# Nanobody variants against ribosomal silencing factor RsfS

Target, RsfS from Spirochaetota: MSDAGTKQLVAEIARFITDHKGKDPVVIDVSEQAGWTDFFVVATVMSLGHLKGITRELWSFLKERNVEVFNRHKGVAGDGWELIDCGSIIIHLMSEELRDFYALEKLWHKGEKVDFLKVALEDKEPLV

Starting nanobody (numbered sequentially, not by an antibody scheme): EVQLVESGGGLVQAGGSLRLSCVASGITISNVIMAWYRQPPGNERDWVATILAGFTFYADSVKGRFTVSRDNAKNTLYLQMNSLEPEDTATYYCWDMRNNIWGQGTLVTVSS

Folding the sequences together gives this model.
């Protein structure tokens, strides 16, 4: 189920990742294909320390917004990949090496990329 | 050119186990998202389990009883179903998300 509230939330998550120095975040709308989730968020982390730090901050961010994190998955633990399952949103924080190898954004034949900066920016005018 | 063929369905008593297989041809399954769905008689197709790289995901109704896995050497996706209940009666389908390809299904009947 993909709705305007979920699309706004995924854009906020992608922006949060950007603000915490996650590289090249991509949001993919998979709702028409998957049926078990609506969006993937994929971003690159620079080190295991960065991964741990951004994951901790993201958990706080999600908790503040009452976003439930599900235990539906068994993680591929360890060396540079964190998966956070928010139900309608699946977040992948990956090292460059693992992101290149699995190429999740290229596995989606019909998934559409979401321009998450436009979703966030349309509601906020910067003071310059 | 891409085909998925399920097998392993059949009649089983409640509490029993079955292992379903989905043999893929025309693709290499190691790096794709694969899933199992089921369609109970007279109902819509429901999601059961997904495998994504080394991550597996399960619907609440099957968590702890079903295990999805794959054998890359045999290019085969598996669904191990334990502690089967009559409510698990359905036609089970495997699905390749990248190509949006479904198998033809294998019927599982769980008798009480």
């Amino acid at each position: 189920m993909s709705d305007a509230g979920t699309k706004q939330l995924v854009a906020e998550i992608a922006r949060f990742i950007t603000d915490h120095k996650g590289k090249d975040p991509v949001v993919i709308d998979v709702s028409e294909q998957a049926g078990w989730t609506d969006f993937f968020v994929v971003a690159t982390v620079m080190s295991l320390g960065h991964l741990k730090g951004i994951t901790r901050e993201l958990w706080s961010f999600l908790k503040e917004r009452n976003v439930e994190v599900f235990n539906r998955h068994k993680g591929v633990a360890g060396d540079g990949w964190e998966l956070i399952d928010c139900g309608s949103i699946i977040i992948h924080l990956m090292s460059e090496e693992l992101r290149d190898f699995y190429a999740l954004e290229k596995l989606w034949h019909k998934g559409e990329k979401v321009d998450f900066l436009k979703v966030a920016l349309e509601d906020k005018e910067p003071l310059v | 050119e891409v085909q998925l063929v399920e097998s392993g369905g059949g009649l089983v008593q409640a509490g029993g186990s079955l292992r379903l297989s989905c043999v893929a041809s025309g693709i290499t399954i190691s790096n794709v998202i694969m899933a199992w769905y089921r369609q109970p008689p007279g109902n819509e197709r429901d999601w059961v389990a997904t495998i994504l790289a080394g991550f597996t995901f399960y619907a609440d109704s099957v968590k702890g009883r079903f295990t999805v896995s794959r054998d890359n050497a045999k290019n085969t996706l598996y669904l191990q179903m334990n502690s089967l209940e009559p409510e698990d009666t359905a036609t089970y389908y495997c699905w390749d998300m990248r190509n949006n390809i479904w198998g033809q299904g294998t019927l599982v009947t769980v008798s009480s």

All structures and binding effects here are computed predictions, and none has been tested experimentally.

1. Nanobody mutations L52→I + F57→I are predicted to diminish binding sharply. In the starting design, these CDR2 residues meet a largely aromatic surface: L52 lies against target F40, W81 and H92, and F57 against target W36, L83 and D85. The variant has no reliable pose, so neither mutation can be singled out.

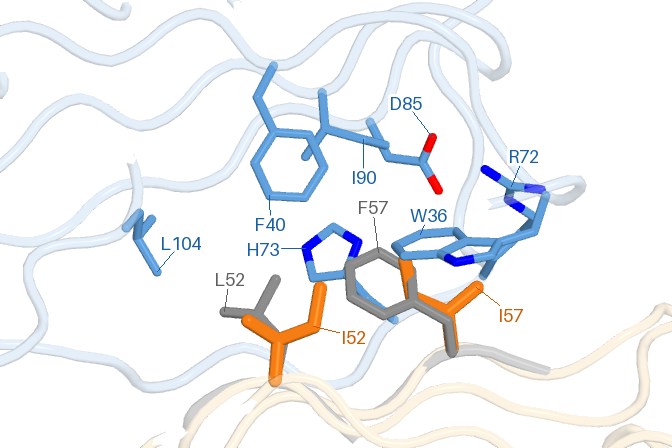
L52→I + F57→I overlaid on the earlier pose, with old side chains gray, new ones orange, and target residues including W36, F40 and D85 blue. Only one of the repeated predictions is pictured each time, with dashes for its possible hydrogen bonds; a bond that most other predictions lack is treated as absent in the text.

2. N31→G + I33→K + T50→S ranks far lower than the starting design. The original N31 and I33 in CDR1 touch target F101 and the F40/W108 pair, respectively, while T50 in CDR2 meets target W36. A charge among aromatic rings may be costly, but the variant's placement is too uncertain to confirm this.

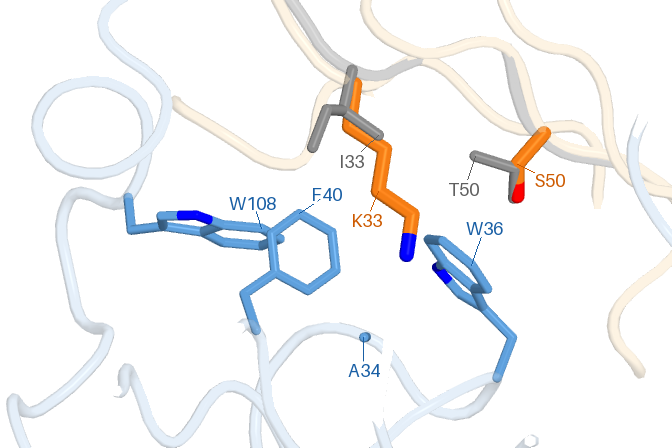
I33→K + T50→S overlaid on the earlier pose, near target W36, F40 and W108.

3. With L52→E + F57→R, the modelled interaction gets much weaker. Both hydrophobic CDR2 side chains become charged, and no dependable binding mode emerges. Glutamate plausibly suits the surface around target F40 and W81 poorly, though its effect cannot be separated from arginine's.

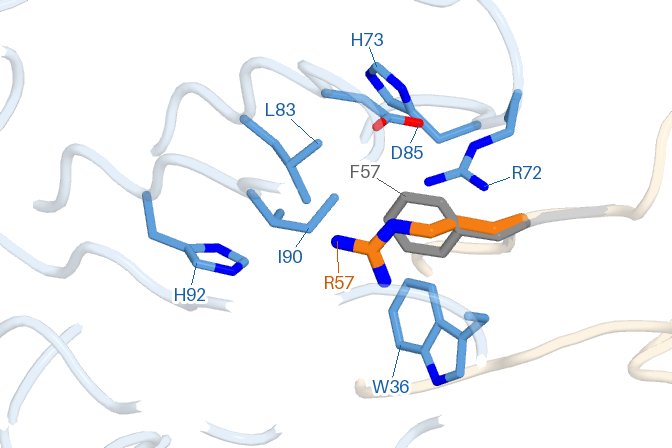
F57→R overlaid on the earlier pose, near target W36, L83 and D85.

4. N31→S + F55→N + Y58→S comes out far behind in the prediction. In the starting CDR2, F55 rests against target H73, G75, V76, W81 and L83, whereas Y58 only grazes target R72. Losing the phenylalanine ring is therefore the likeliest cause, although the variant cannot be placed with confidence.

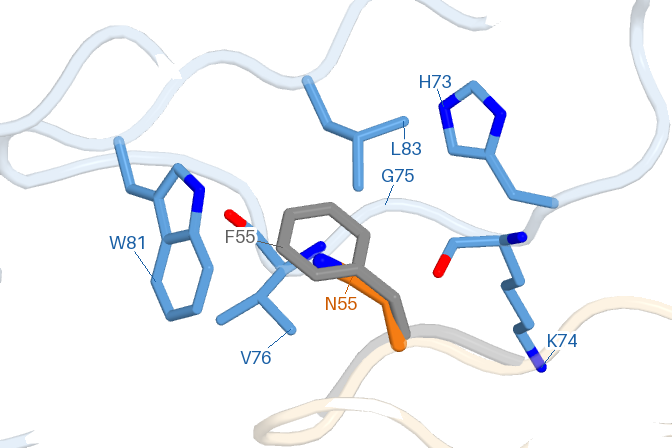
F55→N overlaid on the earlier pose, near target H73, V76, W81 and L83.

5. F57→K + R98→V is predicted to boost binding greatly and becomes the current lead. K57 keeps the contact with target W36 and adds a salt bridge to target D85: lysine offers both a hydrocarbon stem for the ring and a positive tip for the acid. In CDR3, residue 98 moves from target L107 to K106. The pose also shifts, so that binder M97 gains target V30 and W36, binder F55 trades target W81 for D85, and binder L52 loses target F40. The salt bridge is an attractive explanation, but either mutation could contribute.

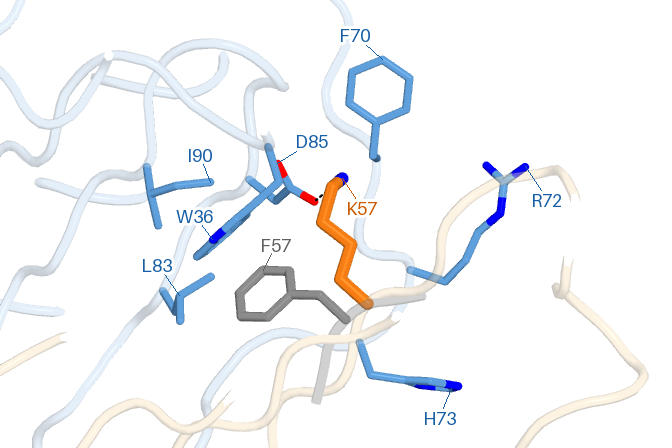
F57→K with target W36, L83, D85 and I90.

6. L52→F + G54→N ranks lower than the current lead. Binder F52 retains leucine's contacts with target W81 and Y102 and also reaches H92 and L104. Binder G54 brushed target V76, while N54 finds no lasting partner. The added contacts bring no net benefit and do not explain the decline.

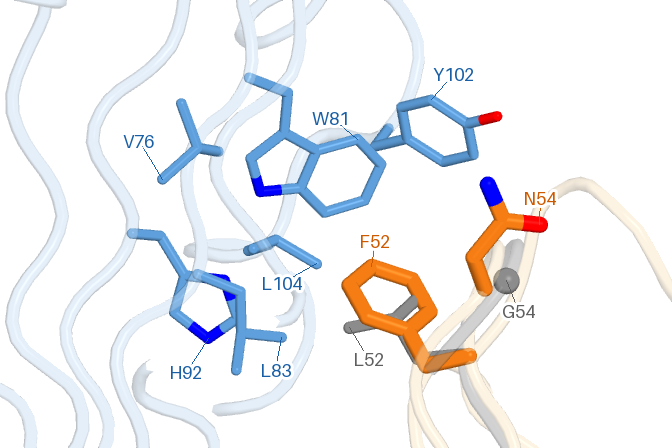
L52→F + G54→N with target V76, W81, H92 and Y102.

7. N31→V + G54→N + V98→L comes out ahead in the prediction, and all three mutations are carried forward. Binder V31 gives up a hydrogen bond to the backbone of target F101 but stays against F101 and Y102. Binder N54 now touches target V76 and hydrogen-bonds to its backbone. In CDR3, L98 leaves target K106 for the hydrophobic L104 and L107, a natural match for leucine, and neighbouring N99 gains a hydrogen bond to K106. Since G54→N also appears in variant 6, its value may depend on its companions.

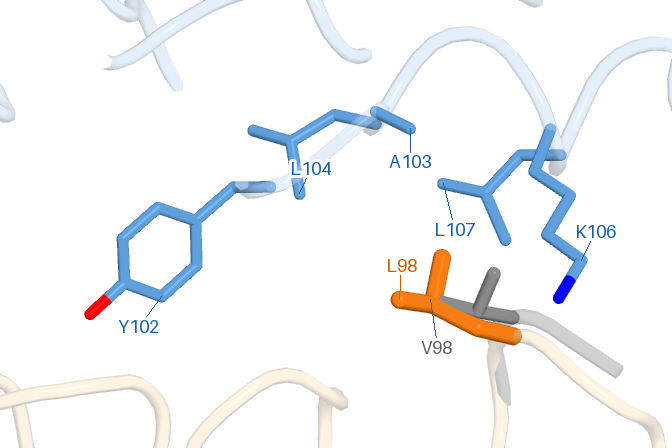
V98→L with target L104, K106 and L107.

8. L98→N + N99→P makes the modelled interaction much weaker. The polar N98 keeps target L107 but loses L104, and P99 cannot supply the hydrogen bond to target K106. Nearby, binder W95 loses target Q33, and binder M97 exchanges target V30 for W108. CDR3 probably fits less well against this helical stretch of the target.

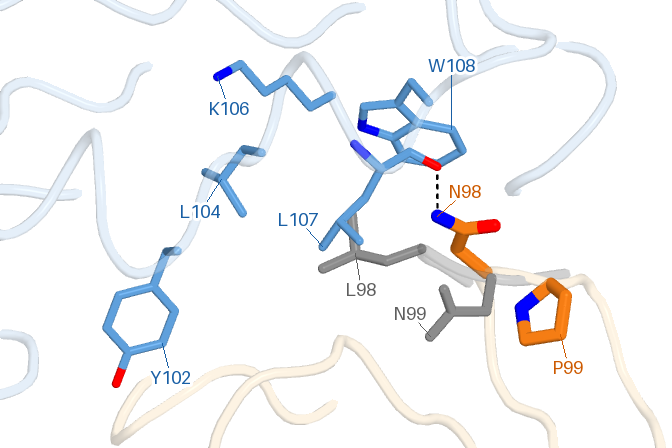
L98→N + N99→P with target L104, K106, L107 and W108.

9. F55→H + K57→L ranks far below the current lead. Binder F55 touched target W36, L83 and D85, of which histidine retains only L83. L57 still meets target W36 but cannot form the salt bridge. Binder L52 also slips from target W81 to L83, and binder N99 loses its hydrogen bond. Reduced packing and the missing charge pair may both matter.

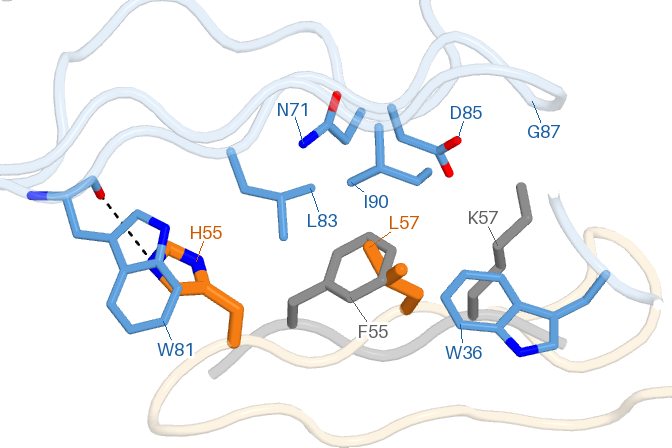
F55→H + K57→L with target W36, L83 and D85.

10. T50→V + L52→G is predicted to diminish binding severely. In the current lead, T50 sits against target W36, and L52 against target W81 and Y102. Valine removes a hydroxyl and glycine a whole side chain, which could leave a gap, but the variant yields no trustworthy pose to check.

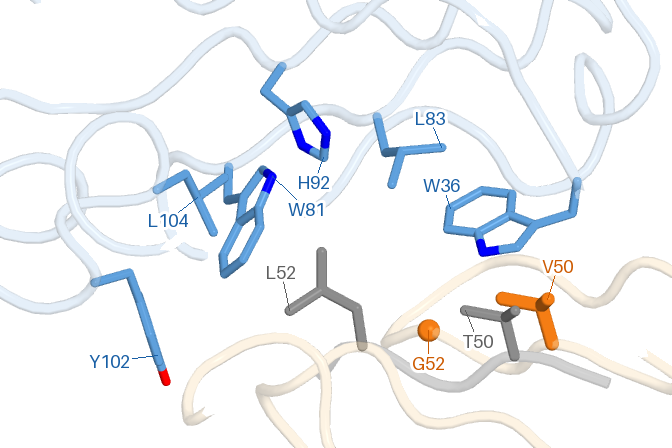
T50→V + L52→G with target W36, W81 and Y102.

11. For F55→M + W95→L, the modelled interaction is far weaker. The mutations remove the binder rings that meet target W36, L83 and D85 from CDR2 and target Q33 and A34 from CDR3. Flexible methionine may substitute poorly for flat phenylalanine, though the variant's binding geometry is unresolved.

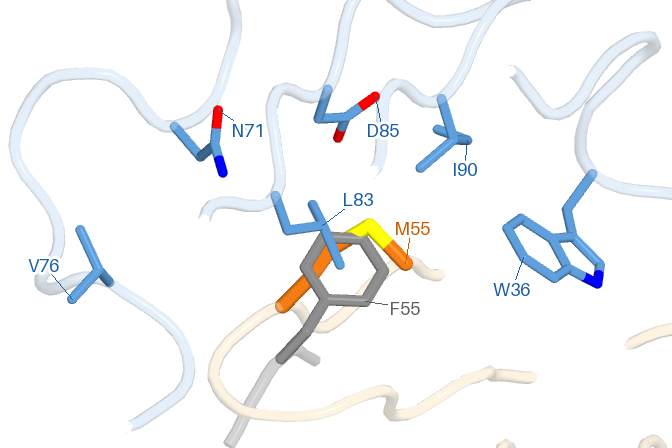
F55→M with target W36, L83 and D85.

12. I33→L + T50→Q falls far behind in the prediction. Binder I33 had nestled against target F40 and L104, and binder T50 against target W36. These sites may tolerate little change in branching or length, but without a credible pose the cause stays open.

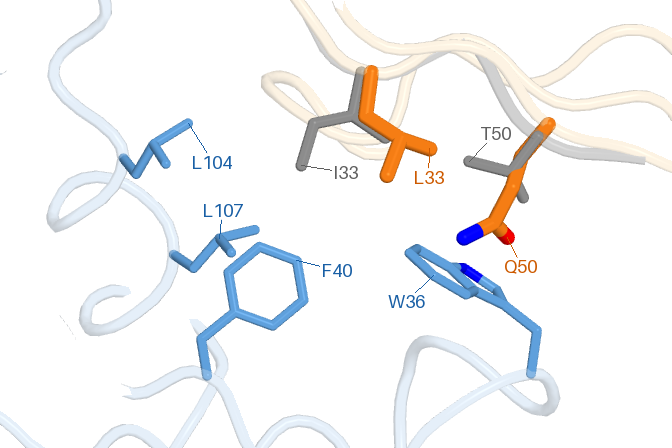
I33→L + T50→Q overlaid on the earlier pose, near target W36, F40 and L104.

13. N54→D + F55→N + K57→F ranks much lower than the current lead. Binder D54 loses the hold on target V76, N55 keeps only target L83, and N99 no longer hydrogen-bonds to target K106. The restored F57 touches target W36, D85 and I90 but makes no salt bridge. As in variant 9, a large drop accompanies losing the binder's F55 ring and K57 charge together.

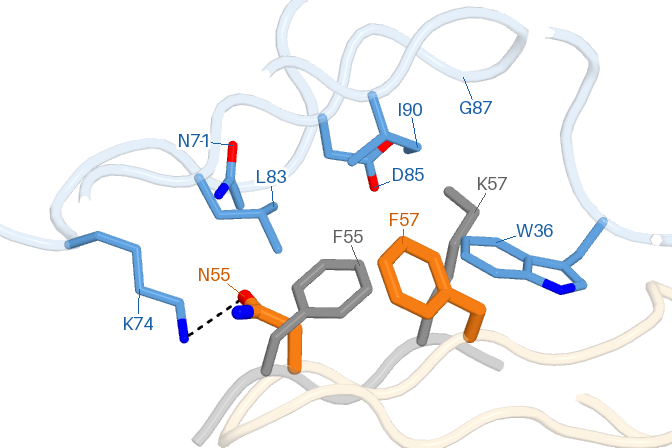
F55→N + K57→F with target W36, L83, D85 and I90.

14. With L52→I + W95→M, the modelled interaction gets stronger, and this variant becomes the current lead. I52 keeps target W81 but loses Y102, while M95 gives up target Q33 and A34 without finding a stable replacement. Elsewhere, binder T50 gains a hydrogen bond to target W36, binder F55 reaches target N71, and binder M97 loses target V30. The benefit may thus be indirect, through a slight reseating of CDR2. L52→I also appears in variant 1, suggesting that F57→I or the different background accounts for that loss.

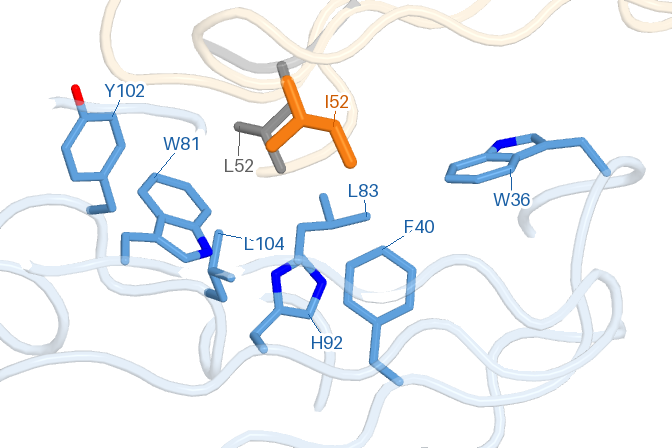
L52→I with target W36, W81 and Y102.

15. F55→L + L98→P is predicted to diminish binding substantially. L55 retains target N71, L83 and D85 but loses V76, and P98 retains target L107 but loses K106. Binder I52 moves from target W81 to W36, while binder I33 and A53 lose target L104 and V76, respectively. The smaller side chain, proline's constrained backbone or both seem to disturb packing across the interface.

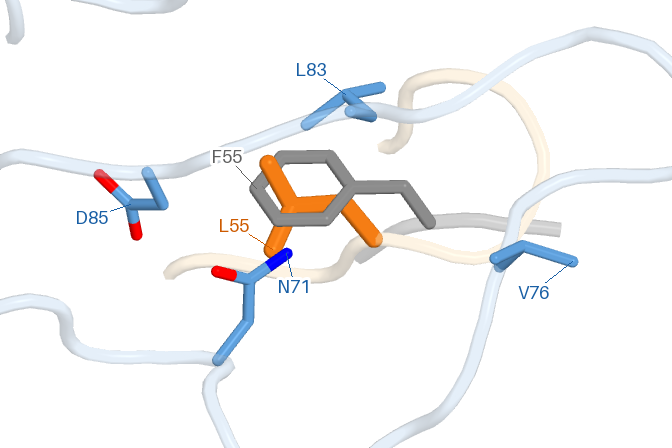
F55→L with target N71, V76, L83 and D85.

16. I52→V + N100→T comes out far behind the current lead in the prediction. V52 still meets target W81, but T100 in CDR3 only skims target K110, against which N100 rested. The hydrogen bond between the backbones of binder N54 and target V76 also disappears. These modest changes only partly explain so large a drop.

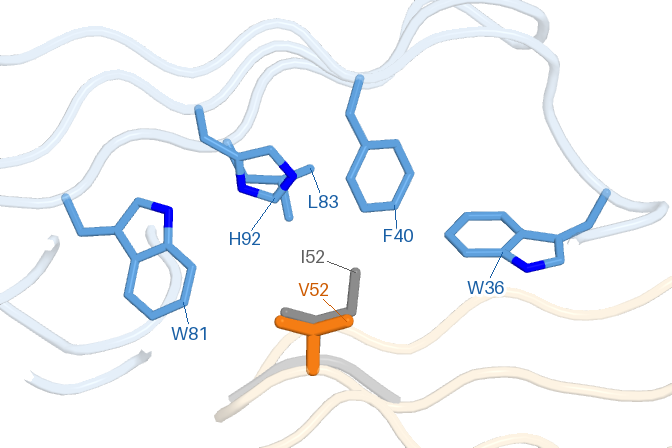
I52→V with target W36, F40 and W81.

The best design overall is variant 14, which ranks far higher than the start and carries N31→V + L52→I + G54→N + F57→K + W95→M + R98→L. Its interface is predicted with confidence.

Final sequence: EVQLVESGGGLVQAGGSLRLSCVASGITISVVIMAWYRQPPGNERDWVATIIANFTKYADSVKGRFTVSRDNAKNTLYLQMNSLEPEDTATYYCMDMLNNIWGQGTLVTVSS

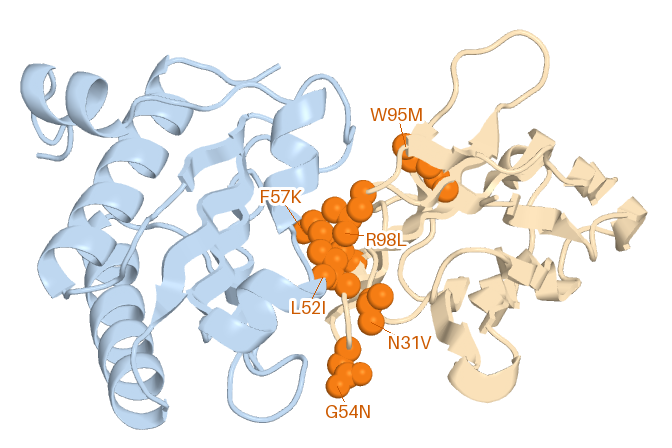
The final complex, with the target pale blue, the binder pale orange and side chains that differ from the start as orange spheres.

Against RsfS, the predictions favor a CDR2 that combines hydrophobic packing with well-placed polar groups. They favor phenylalanine at binder position 55, against target N71, V76, L83 and D85, and lysine at 57, lying along target W36 and pairing with D85. Position 52 does best with isoleucine or leucine beside target W81. Binder T50 and N54 supply hydrogen bonds to target W36 and the V76 backbone, respectively.

Around this core, the favored CDR1 has branched hydrophobic residues: V31 against target F101 and Y102, and I33 against target F40 and L104. In CDR3, nonpolar M97 and L98 cover target L107, while the asparagines at 99 and 100 meet target K106 and K110. Position 95 need not be aromatic. The unchanged framework residues Y37 and W47 engage the target's A34 backbone and W36, respectively.

The predictions disfavor variants that replace binder F55, alter I33 or T50, put proline at 98 or 99, or make position 52 charged, smaller or aromatic. Every variant combines mutations, so these preferences for individual positions remain inferences.